# Fitting an antibody to a charged, partly hydrophobic site on holo-ACP synthase

A surface that mixes charged and hydrophobic side chains poses two problems at once. Covering its nonpolar groups is favorable, but covering a charge costs hydration energy unless the binder supplies a suitable partner. The site considered here is such a surface, with lysines, arginines and a few acidic residues lying among aromatic rings. It belongs to a holo-[acyl-carrier-protein] synthase from an unclassified gammaproteobacterium, and the sequence may represent a single domain.

Target sequence: MVIKGVGIDLVENKRIKRLYDTYGLKFASKILGTAELNEFNKSNDKIGYLSKRFASKEALSKAIGIGLYREGLSPKLIEITHNDNGKPYFKENAILKNVMKKYLVNSFSLSISDTSDYSTAVVISE

The binder is an antibody Fv, made of a heavy (VH) and a light (VL) variable domain.

Starting design: VH: EVQLVESGGGLVQPGGSLRLSCAASGFTFIESWMHWVRQAPGKGLEWVGAIDTEYGGTNYADSVKGRFTISADTSKNTAYLQMNSLRAEDTAVYYCARSIKLPPGFGLDYWGQGTLVTVSS VL: DIQMTQSPSSLSASVGDRVTITCRASQVIDDDLAWYQQKPGKAPKLLIYAADSLESGVPSRFSGSGSGTDFTLTISSLQPEDFATYYCQQVYNELWTFGQGTKVEIK

Structure prediction before any mutation:
């Protein structure tokens, strides 16, 4: 398998906090899809949840070589879920599949890490 | 205080080129999309295009695609609109405007005062 | 492209009147709609974001409603300073589009 791209994003959690304090659920709903919003509403760490999801979706767009809000890659249309072992992955819906076909991407690998101040994600496209 | 200041407008002949600048201050530039919006005399607003200032990705309206190029210089907090192959219908006041990058679905919360571009023989 | 159609294109009203402006999208755009006010010779000003959320500093007589394809801007009691042209804009996809505008004249 040939690596097509690597995307990394680092997000300051206090930036996300400022946006959430200003826009509330309207902000969250622009980042999160329906299933993610349900998880978010139950989360004990709302800012951490949003920060990690944003960083992951930014990293995805960088790994493809295009930015968010281009080619249909709006954050709420790119959902992240977890397998039985808790490993995060991108749900391959029709929008994501179309972009993958156009840019000749077969798969993604996602890793997420955070501290109290920062959230980061790396995405490898193959 | 957020400020956006356009410059570079003027008179140009059809087929000519012109570069507009938008100097930004009062916010973190890489946390924004920078947009260009134009308004022909007596007409409504027309979105021209935008740039993700952090990544450099761009989107353009069909009416300008292939002729206009949006760029940004993060060291100067400045967005640019390079206009080539200008036509009479490109005559307008050109505004730069900001949207927060996350989420851009909230609209254009800060605007410059505009710069006039006149394309005439 | 997502086309945005405003109605009416112009109206005249008296101070104190309730004014309603509508905006229709050519496809579903959820609540990804903004409203702007533009006075002659000035840059537009954001009034409403996310269809119904009031931008900071905007008087409470302005309100927005709707989702999907049909949206409304309401001025509950028109003031002399509300003489302006109003625009809707979809911000749903990567190609942001404005409505054609509605000119509000104060009699």
């Amino acid at each position: 398998m040939v690596i097509k791209g690597v995307g990394i994003d680092l997000v300051e959690n206090k930036r996300i906090k400022r946006l959430y304090d200003t826009y509330g659920l309207k902000f969250a709903s622009k980042i999160l899809g329906t299933a993610e919003l349900n998880e978010f509403n139950k989360s004990n760490d709302k800012i951490g949840y949003l920060s990690k999801r944003f960083a992951s979706k930014e990293a995805l767009s960088k790994a493809i070589g295009i930015g968010l809000y281009r080619e249909g890659l709006s954050p709420k249309l790119i959902e992240i879920t977890h397998n039985d072992n808790g490993k995060p992955y991108f749900k391959e819906n029709a929008i994501l599949k179309n972009v993958m076909k156009k840019y000749l991407v077969n798969s993604f690998s996602l890793s997420i890490s955070d501290t109290s101040d920062y959230s980061t994600a790396v995405v490898i496209s193959e | 205080e957020v400020q956006l200041v356009e410059s570079g407008g003027g008179l140009v002949q059809p087929g000519g080129s012109l570069r507009l600048s938008c100097a930004a201050s009062g916010f973190t530039f890489i946390e924004s999309w920078m947009h260009w919006v134009r308004q022909a005399p007596g007409k409504g607003l027309e979105w021209v295009g935008a740039i993700d200032t952090e990544y450099g990705g761009t989107n353009y309206a069909d009416s300008v695609k292939g002729r206009f190029t949006i760029s940004a210089d993060t060291s100067k907090n400045t967005a640019y609109l390079q206009m080539n192959s200008l036509r009479a219908e490109d005559t307008a006041v050109y505004y730069c405007a900001r949207s927060i990058k996350l989420p851009p679905g909230f609209g254009l919360d800060y605007w410059g005062q505009g710069t006039l571009v006149t394309v005439s023989s | 492209d997502i086309q945005m159609t405003q109605s009416p294109s112009s109206l005249s009203a008296s101070v104190g009147d309730r004014v309603t402006i509508t905006c229709r999208a050519s496809q579903v755009i959820d609540d990804d709609l903004a409203w702007y006010q533009q006075k002659p010779g000035k840059a537009p000003k954001l009034l409403i974001y996310a269809a119904d959320s009031l931008e900071s500093g905007v008087p409470s007589r302005f309100s927005g409603s709707g989702s999907g394809t049909d949206f409304t801007l309401t001025i509950s009691s028109l003031q002399p300073e509300d003489f302006a042209t109003y625009y809707c804009q979809q911000v749903y996809n990567e190609l942001w589009t404005f409505g054609q505008g509605t000119k509000v004249e104060i009699k």

All structures and all effects of mutation described here are computed rather than measured. Residues are numbered sequentially along each chain, not by an antibody numbering scheme. Binder residues carry the prefix VH or VL, and unprefixed residues belong to the target. Each variant is made from, and compared with, the best design so far, called the parent.

## 1. VH Gly105Asp/Phe106Glu

The variant VH Gly105Asp/Phe106Glu is predicted to underperform the parent by a wide margin. Both positions lie in CDR-H3, where VH Gly105 only grazes Lys30 but VH Phe106 rests against Tyr23, Lys26, Phe27 and Lys30. With the acids in place, no reliable binding arrangement emerges.

Carboxylates might seem natural partners for these lysines, but the phenyl ring also covers aromatic side chains, which glutamate does poorly. Replacing glycine may restrict the loop as well. The two effects cannot be separated, and neither mutation is kept.

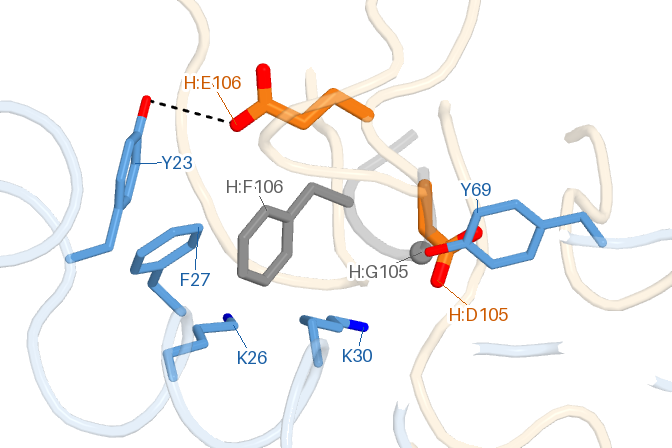
VH Gly105Asp/Phe106Glu is shown with target Tyr23, Lys26, Phe27, Lys30 and Tyr69, with old side chains in gray, new ones in orange and target residues in blue. Only one of the repeated predictions is pictured each time, with dashes for its possible hydrogen bonds; only those that persist from model to model count as bonds in the text.

## 2. VL Tyr49Asp

Next to the parent, the VL Tyr49Asp variant is predicted to bind worse. This framework tyrosine lies against Tyr23, which the short aspartate scarcely reaches. Neighboring VL Ala50 also stops packing on Lys26, and VH Thr58 loses its backbone hydrogen bond to Arg70. The likely cost is the loss of a broad aromatic surface, so the tyrosine stays.

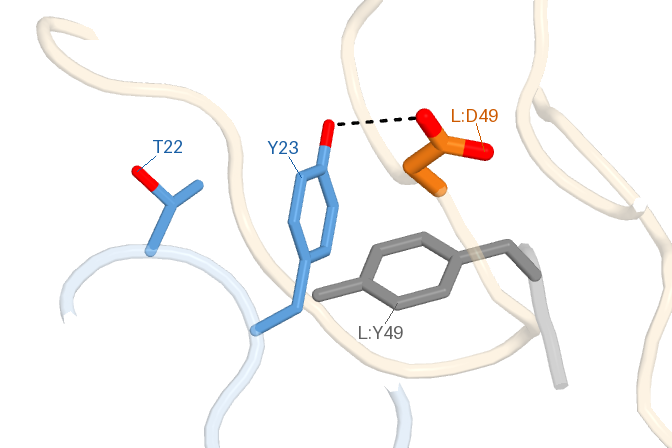
VL Tyr49Asp is shown with target Thr22 and Tyr23.

## 3. VH Tyr55Val

VH Tyr55Val leaves predicted binding about as it is. In CDR-H2, the tyrosine packs against Lys62, Gly65, Ile66 and Gly67 and hydrogen bonds to the backbone of Gly65 and Ile66. Valine keeps only the Lys62 contact, while VH Glu54 gains a salt bridge to that lysine. Either the new ion pair compensates or the tyrosine's contacts contribute less than their extent suggests. The parent is retained.

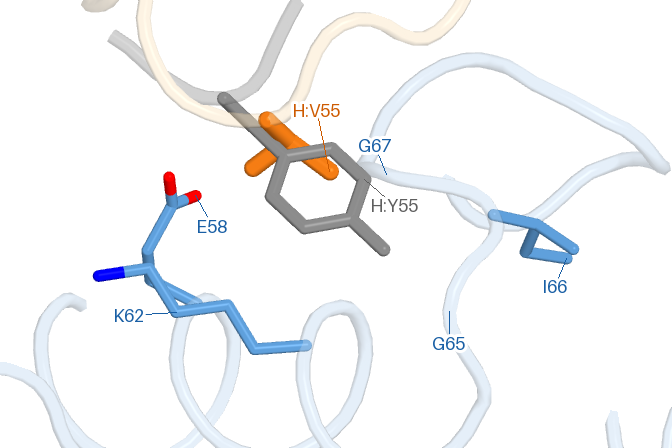
VH Tyr55Val is shown with target Glu58, Lys62, Gly65, Ile66 and Gly67.

## 4. VH Lys101Gln with VL Ala50Met

The binder bearing VH Lys101Gln/VL Ala50Met is expected to hold the target about as well as the parent does. In CDR-H3, the lysine's salt bridge to Glu58 gives way to a glutamine hydrogen bond with Arg15. In CDR-L2, methionine packs on Lys26 and Lys30 but lacks the backbone hydrogen bond that alanine makes to Lys26.

Elsewhere, VH Glu54 pairs with Arg15, VL Ser53 hydrogen bonds to Lys26 and VL Glu94 meets Arg70, while VL Asp31 loses its salt bridge to Lys26. Gains and losses may cancel, so neither mutation is shown to be neutral alone. Neither is carried forward.

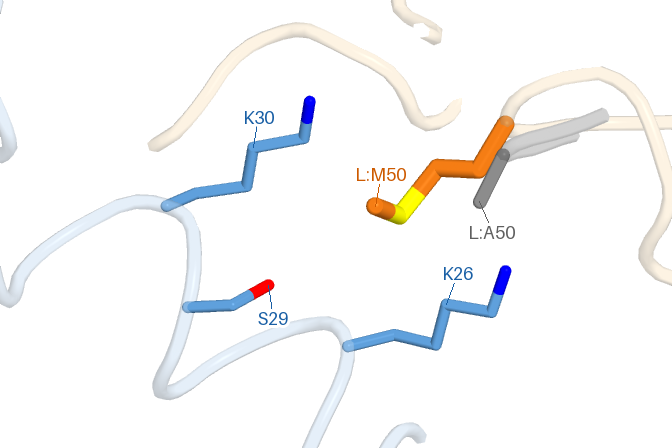
VL Ala50Met is shown with target Lys26, Ser29 and Lys30.

## 5. VL Asp52Tyr

Compared with the parent, the binder carrying VL Asp52Tyr shows a loss of predicted affinity. The CDR-L2 aspartate forms a salt bridge with Lys26, whereas tyrosine finds no lasting contact. The backbone hydrogen bond from VL Ala50 to Lys26 disappears too. The carboxylate probably helps hold this flexible lysine against the loop, and it is kept.

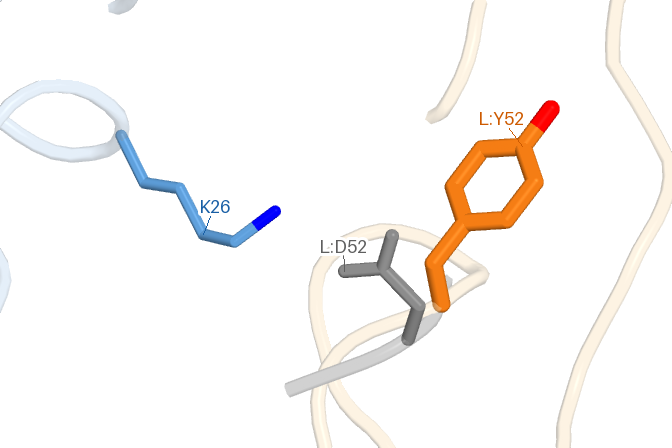
VL Asp52Tyr is shown with target Lys26.

## 6. VH Leu102Ile

In predicted binding, VH Leu102Ile roughly matches the parent. Both isomers pack from CDR-H3 against Phe27 and Phe54. Isoleucine also touches Arg15, but the adjacent VH Lys101 loses its salt bridge to Glu58. This hydrophobic patch appears to accept either branching pattern, and leucine remains.

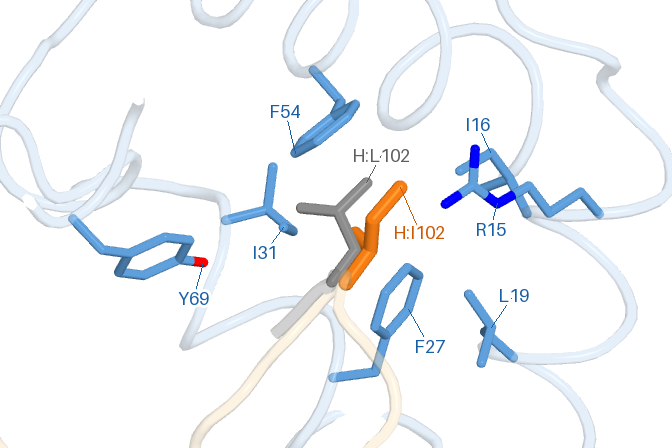
VH Leu102Ile is shown with nearby target residues, including Arg15, Leu19, Phe27, Ile31 and Phe54.

## 7. VH Lys101Arg

Relative to the parent, the VH Lys101Arg variant is predicted to bind better. Both side chains form a salt bridge with Glu58, so the contacts alone do not explain the gain. Arginine reaches farther, and its planar guanidinium group can donate paired hydrogen bonds to a carboxylate, which may give a better fit. This variant becomes the parent.

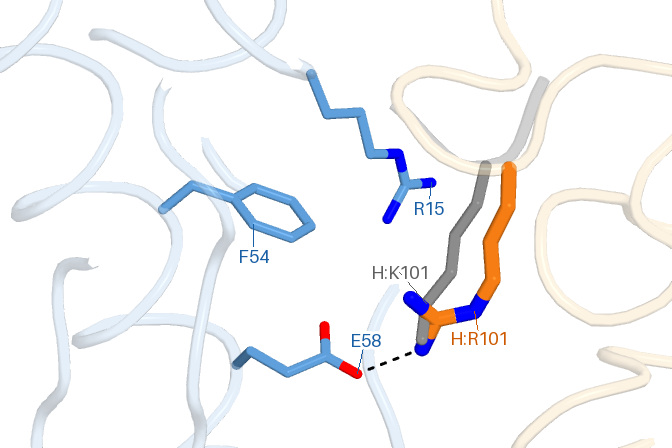
VH Lys101Arg is shown with target Arg15, Phe54 and Glu58.

## 8. VH Glu31Tyr

VH Glu31Tyr has little effect on predicted binding. The CDR-H1 glutamate both packs against Arg15 and forms a salt bridge with it, while tyrosine keeps only the packing. Contacts that the current parent makes between VH Trp33 and Tyr69, and between VL Asp32 and Lys76, also lapse. An aromatic ring against arginine may be an adequate substitute for the ion pair. The parent keeps its glutamate.

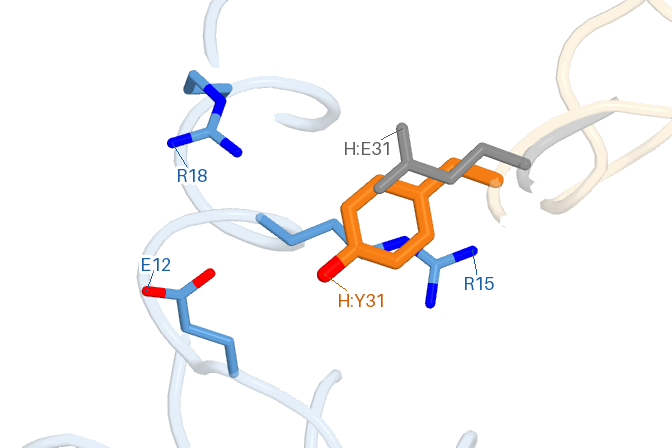
VH Glu31Tyr is shown with target Glu12, Arg15 and Arg18.

## 9. VH Pro104Leu

The binder bearing VH Pro104Leu is predicted to hold the target more tightly than the parent does. Proline in CDR-H3 packs on Tyr69, in a target loop. Leucine preserves that packing and adds a backbone hydrogen bond to the same residue. VH Leu102 gives up Phe27 and gains Glu58, Leu68 and Tyr69, while the VH Trp33 contact with Tyr69 and the VL Asp32 salt bridge to Lys76 are lost.

Unlike proline, leucine has a backbone NH and no ring restricting its conformation. That freedom, together with its larger nonpolar side chain, plausibly lets CDR-H3 settle against the target loop. The mutation joins VH Arg101 in the new parent.

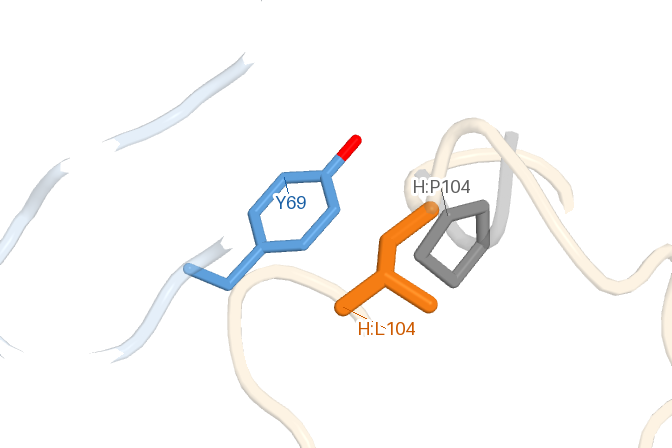
VH Pro104Leu is shown with target Tyr69.

## 10. VH Arg101Tyr/Leu104Ala

Compared with the parent, the binder carrying VH Arg101Tyr/Leu104Ala loses predicted affinity. Tyrosine packs on Arg15 and Phe54 and removes the close approach of two positive charges, VH Arg101 and Arg15, but it forfeits the salt bridge to Glu58. Alanine still touches Tyr69 but lacks the backbone hydrogen bond, and VH Leu102 withdraws from Glu58 and Leu68.

Alanine also has a backbone NH, so that group alone evidently does not secure the bond. Either mutation could account for the loss, and both are discarded.

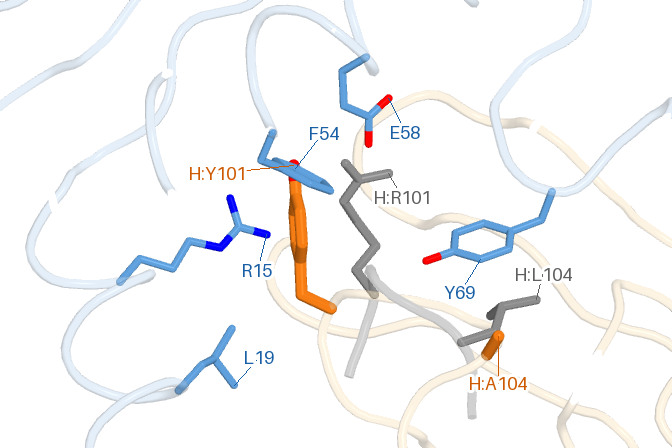
VH Arg101Tyr/Leu104Ala is shown with target Arg15, Leu19, Phe54, Glu58 and Tyr69.

## 11. VL Ser53Thr

The VL Ser53Thr variant performs about as well as the parent in the predictions. Serine and threonine at this CDR-L2 position both merely brush Lys26, so the added methyl group probably has little to act on. Serine is retained.

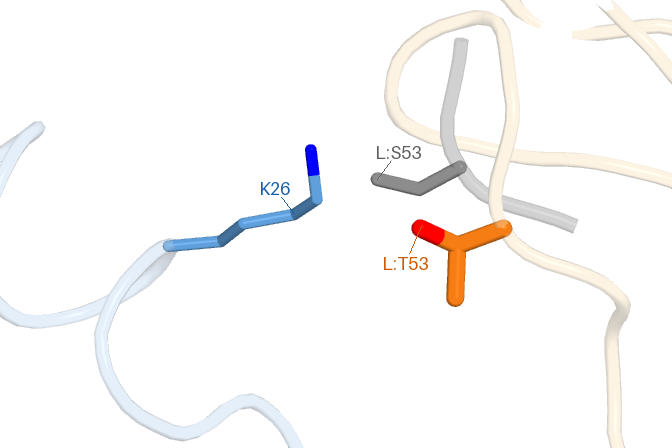
VL Ser53Thr is shown with target Lys26.

## 12. VL Asp32Ser/Val91Asp

Next to the parent, the VL Asp32Ser/Val91Asp variant is predicted to bind better. In CDR-L1, serine gives up the aspartate's salt bridge and only skims Lys30. Position 91, in CDR-L3, makes no persistent target contact as either valine or aspartate. VL Asp30 also loses its salt bridge to Lys76.

These contacts do not explain the improvement. Moving a negative charge might ease crowding among the CDR-L1 aspartates while preserving net charge, but this is conjecture, and neither mutation can be credited alone. Both enter the new parent.

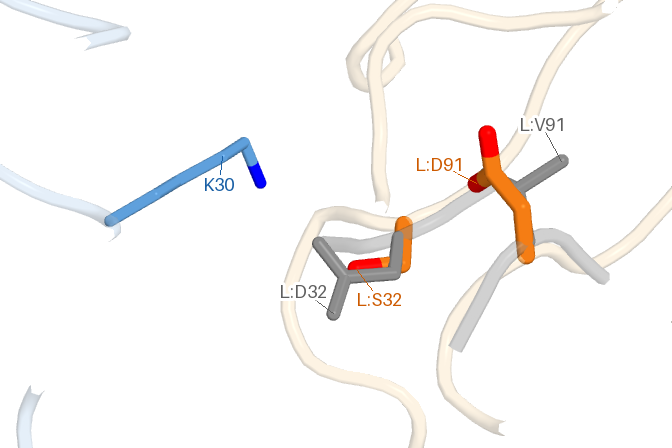
VL Asp32Ser/Val91Asp is shown with target Lys30.

## 13. VL Ala50Glu

VL Ala50Glu weakens predicted binding. Glutamate keeps the alanine's packing and backbone hydrogen bond with Lys26, and adds packing and a salt bridge with Lys30. However, VL Asp31 loses its salt bridges to both lysines.

The new carboxylate appears to compete with an existing one. Size alone is a less likely cause, since uncharged methionine is accommodated in variant 4, albeit with a second mutation and a different parent. Alanine stays.

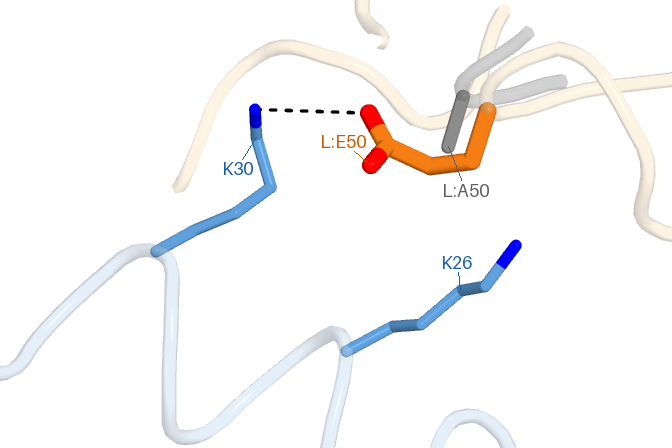
VL Ala50Glu is shown with target Lys26 and Lys30.

## 14. VH Arg101Tyr

The binder bearing VH Arg101Tyr is predicted to hold the target far less well than the parent does. Tyrosine packs on Leu19 and Phe54 but gives up the Glu58 salt bridge. VH Ile100 loses its own contact with Leu19, and a new hydrogen bond from VL Ser32 to Lys30 evidently does not compensate.

Here tyrosine is unfavorable by itself, which suggests that it contributes to the loss in variant 10. Charge may not be the whole explanation, because variants 4 and 6 lose the Glu58 salt bridge without a net penalty. A rigid, bulky ring probably also fits this position less well than a flexible polar chain. Arginine is kept.

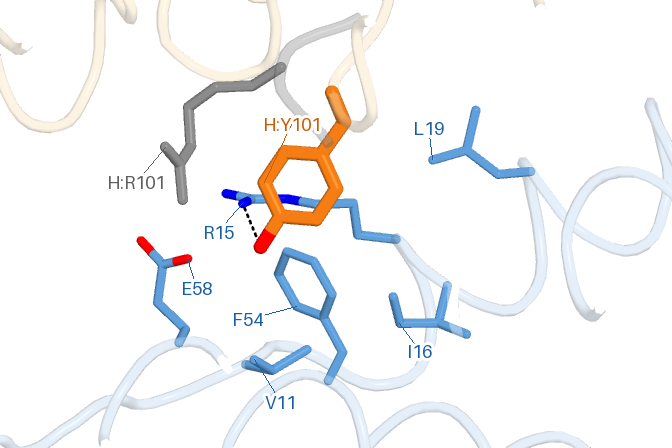
VH Arg101Tyr is shown with nearby target residues, including Arg15, Leu19, Phe54 and Glu58.

## What the target asks of a binder

The best design overall is variant 12, which carries VH Lys101Arg/Pro104Leu and VL Asp32Ser/Val91Asp. It is predicted to bind far better than the starting design, and its interface is modelled with confidence.

Final design: VH: EVQLVESGGGLVQPGGSLRLSCAASGFTFIESWMHWVRQAPGKGLEWVGAIDTEYGGTNYADSVKGRFTISADTSKNTAYLQMNSLRAEDTAVYYCARSIRLPLGFGLDYWGQGTLVTVSS VL: DIQMTQSPSSLSASVGDRVTITCRASQVIDDSLAWYQQKPGKAPKLLIYAADSLESGVPSRFSGSGSGTDFTLTISSLQPEDFATYYCQQDYNELWTFGQGTKVEIK

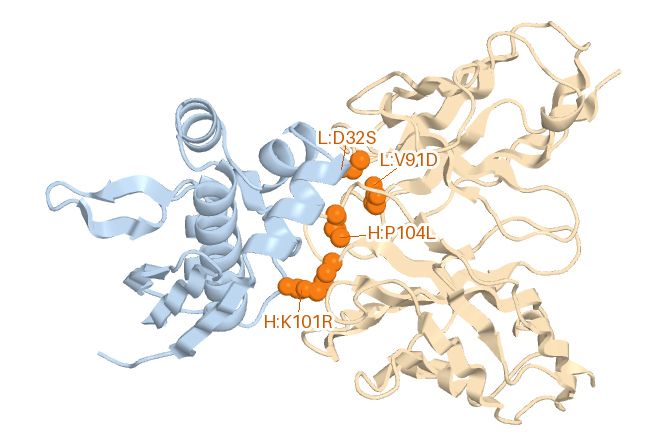
The whole final complex is shown with the target in pale blue, the binder in pale orange and the side chains that differ from the start as orange spheres.

The predictions favor an interface centered on CDR-H3, with arginine at VH 101 facing Glu58 and nonpolar side chains around it. VH Ile100 covers Leu19 and Tyr23, VH Leu102 reaches Phe54, Leu68 and Tyr69, and VH Pro103 meets Phe27, Lys30 and Ile31. Leucine is preferred to proline at VH 104, against Tyr69. Aromatic rings suit the helical face around Tyr23, as supplied by VL Tyr49 and VH Phe106, although the latter is tested only in a double mutation.

Around Lys26 and Lys30, the predictions favor carefully placed acids at VL 31 and VL 52, with alanine at VL 50. The pairing of VL Ser32 with VL Asp91 is also favored, for reasons that remain unclear. VH 31, VH 55 and VL 53 tolerate the replacements tried, as does VH 102 with isoleucine.

The changes to avoid, on these predictions, are acids in place of the aromatic rings near Tyr23, tyrosine at VH 101 or VL 52, and an extra carboxylate that competes for lysines that already have a partner.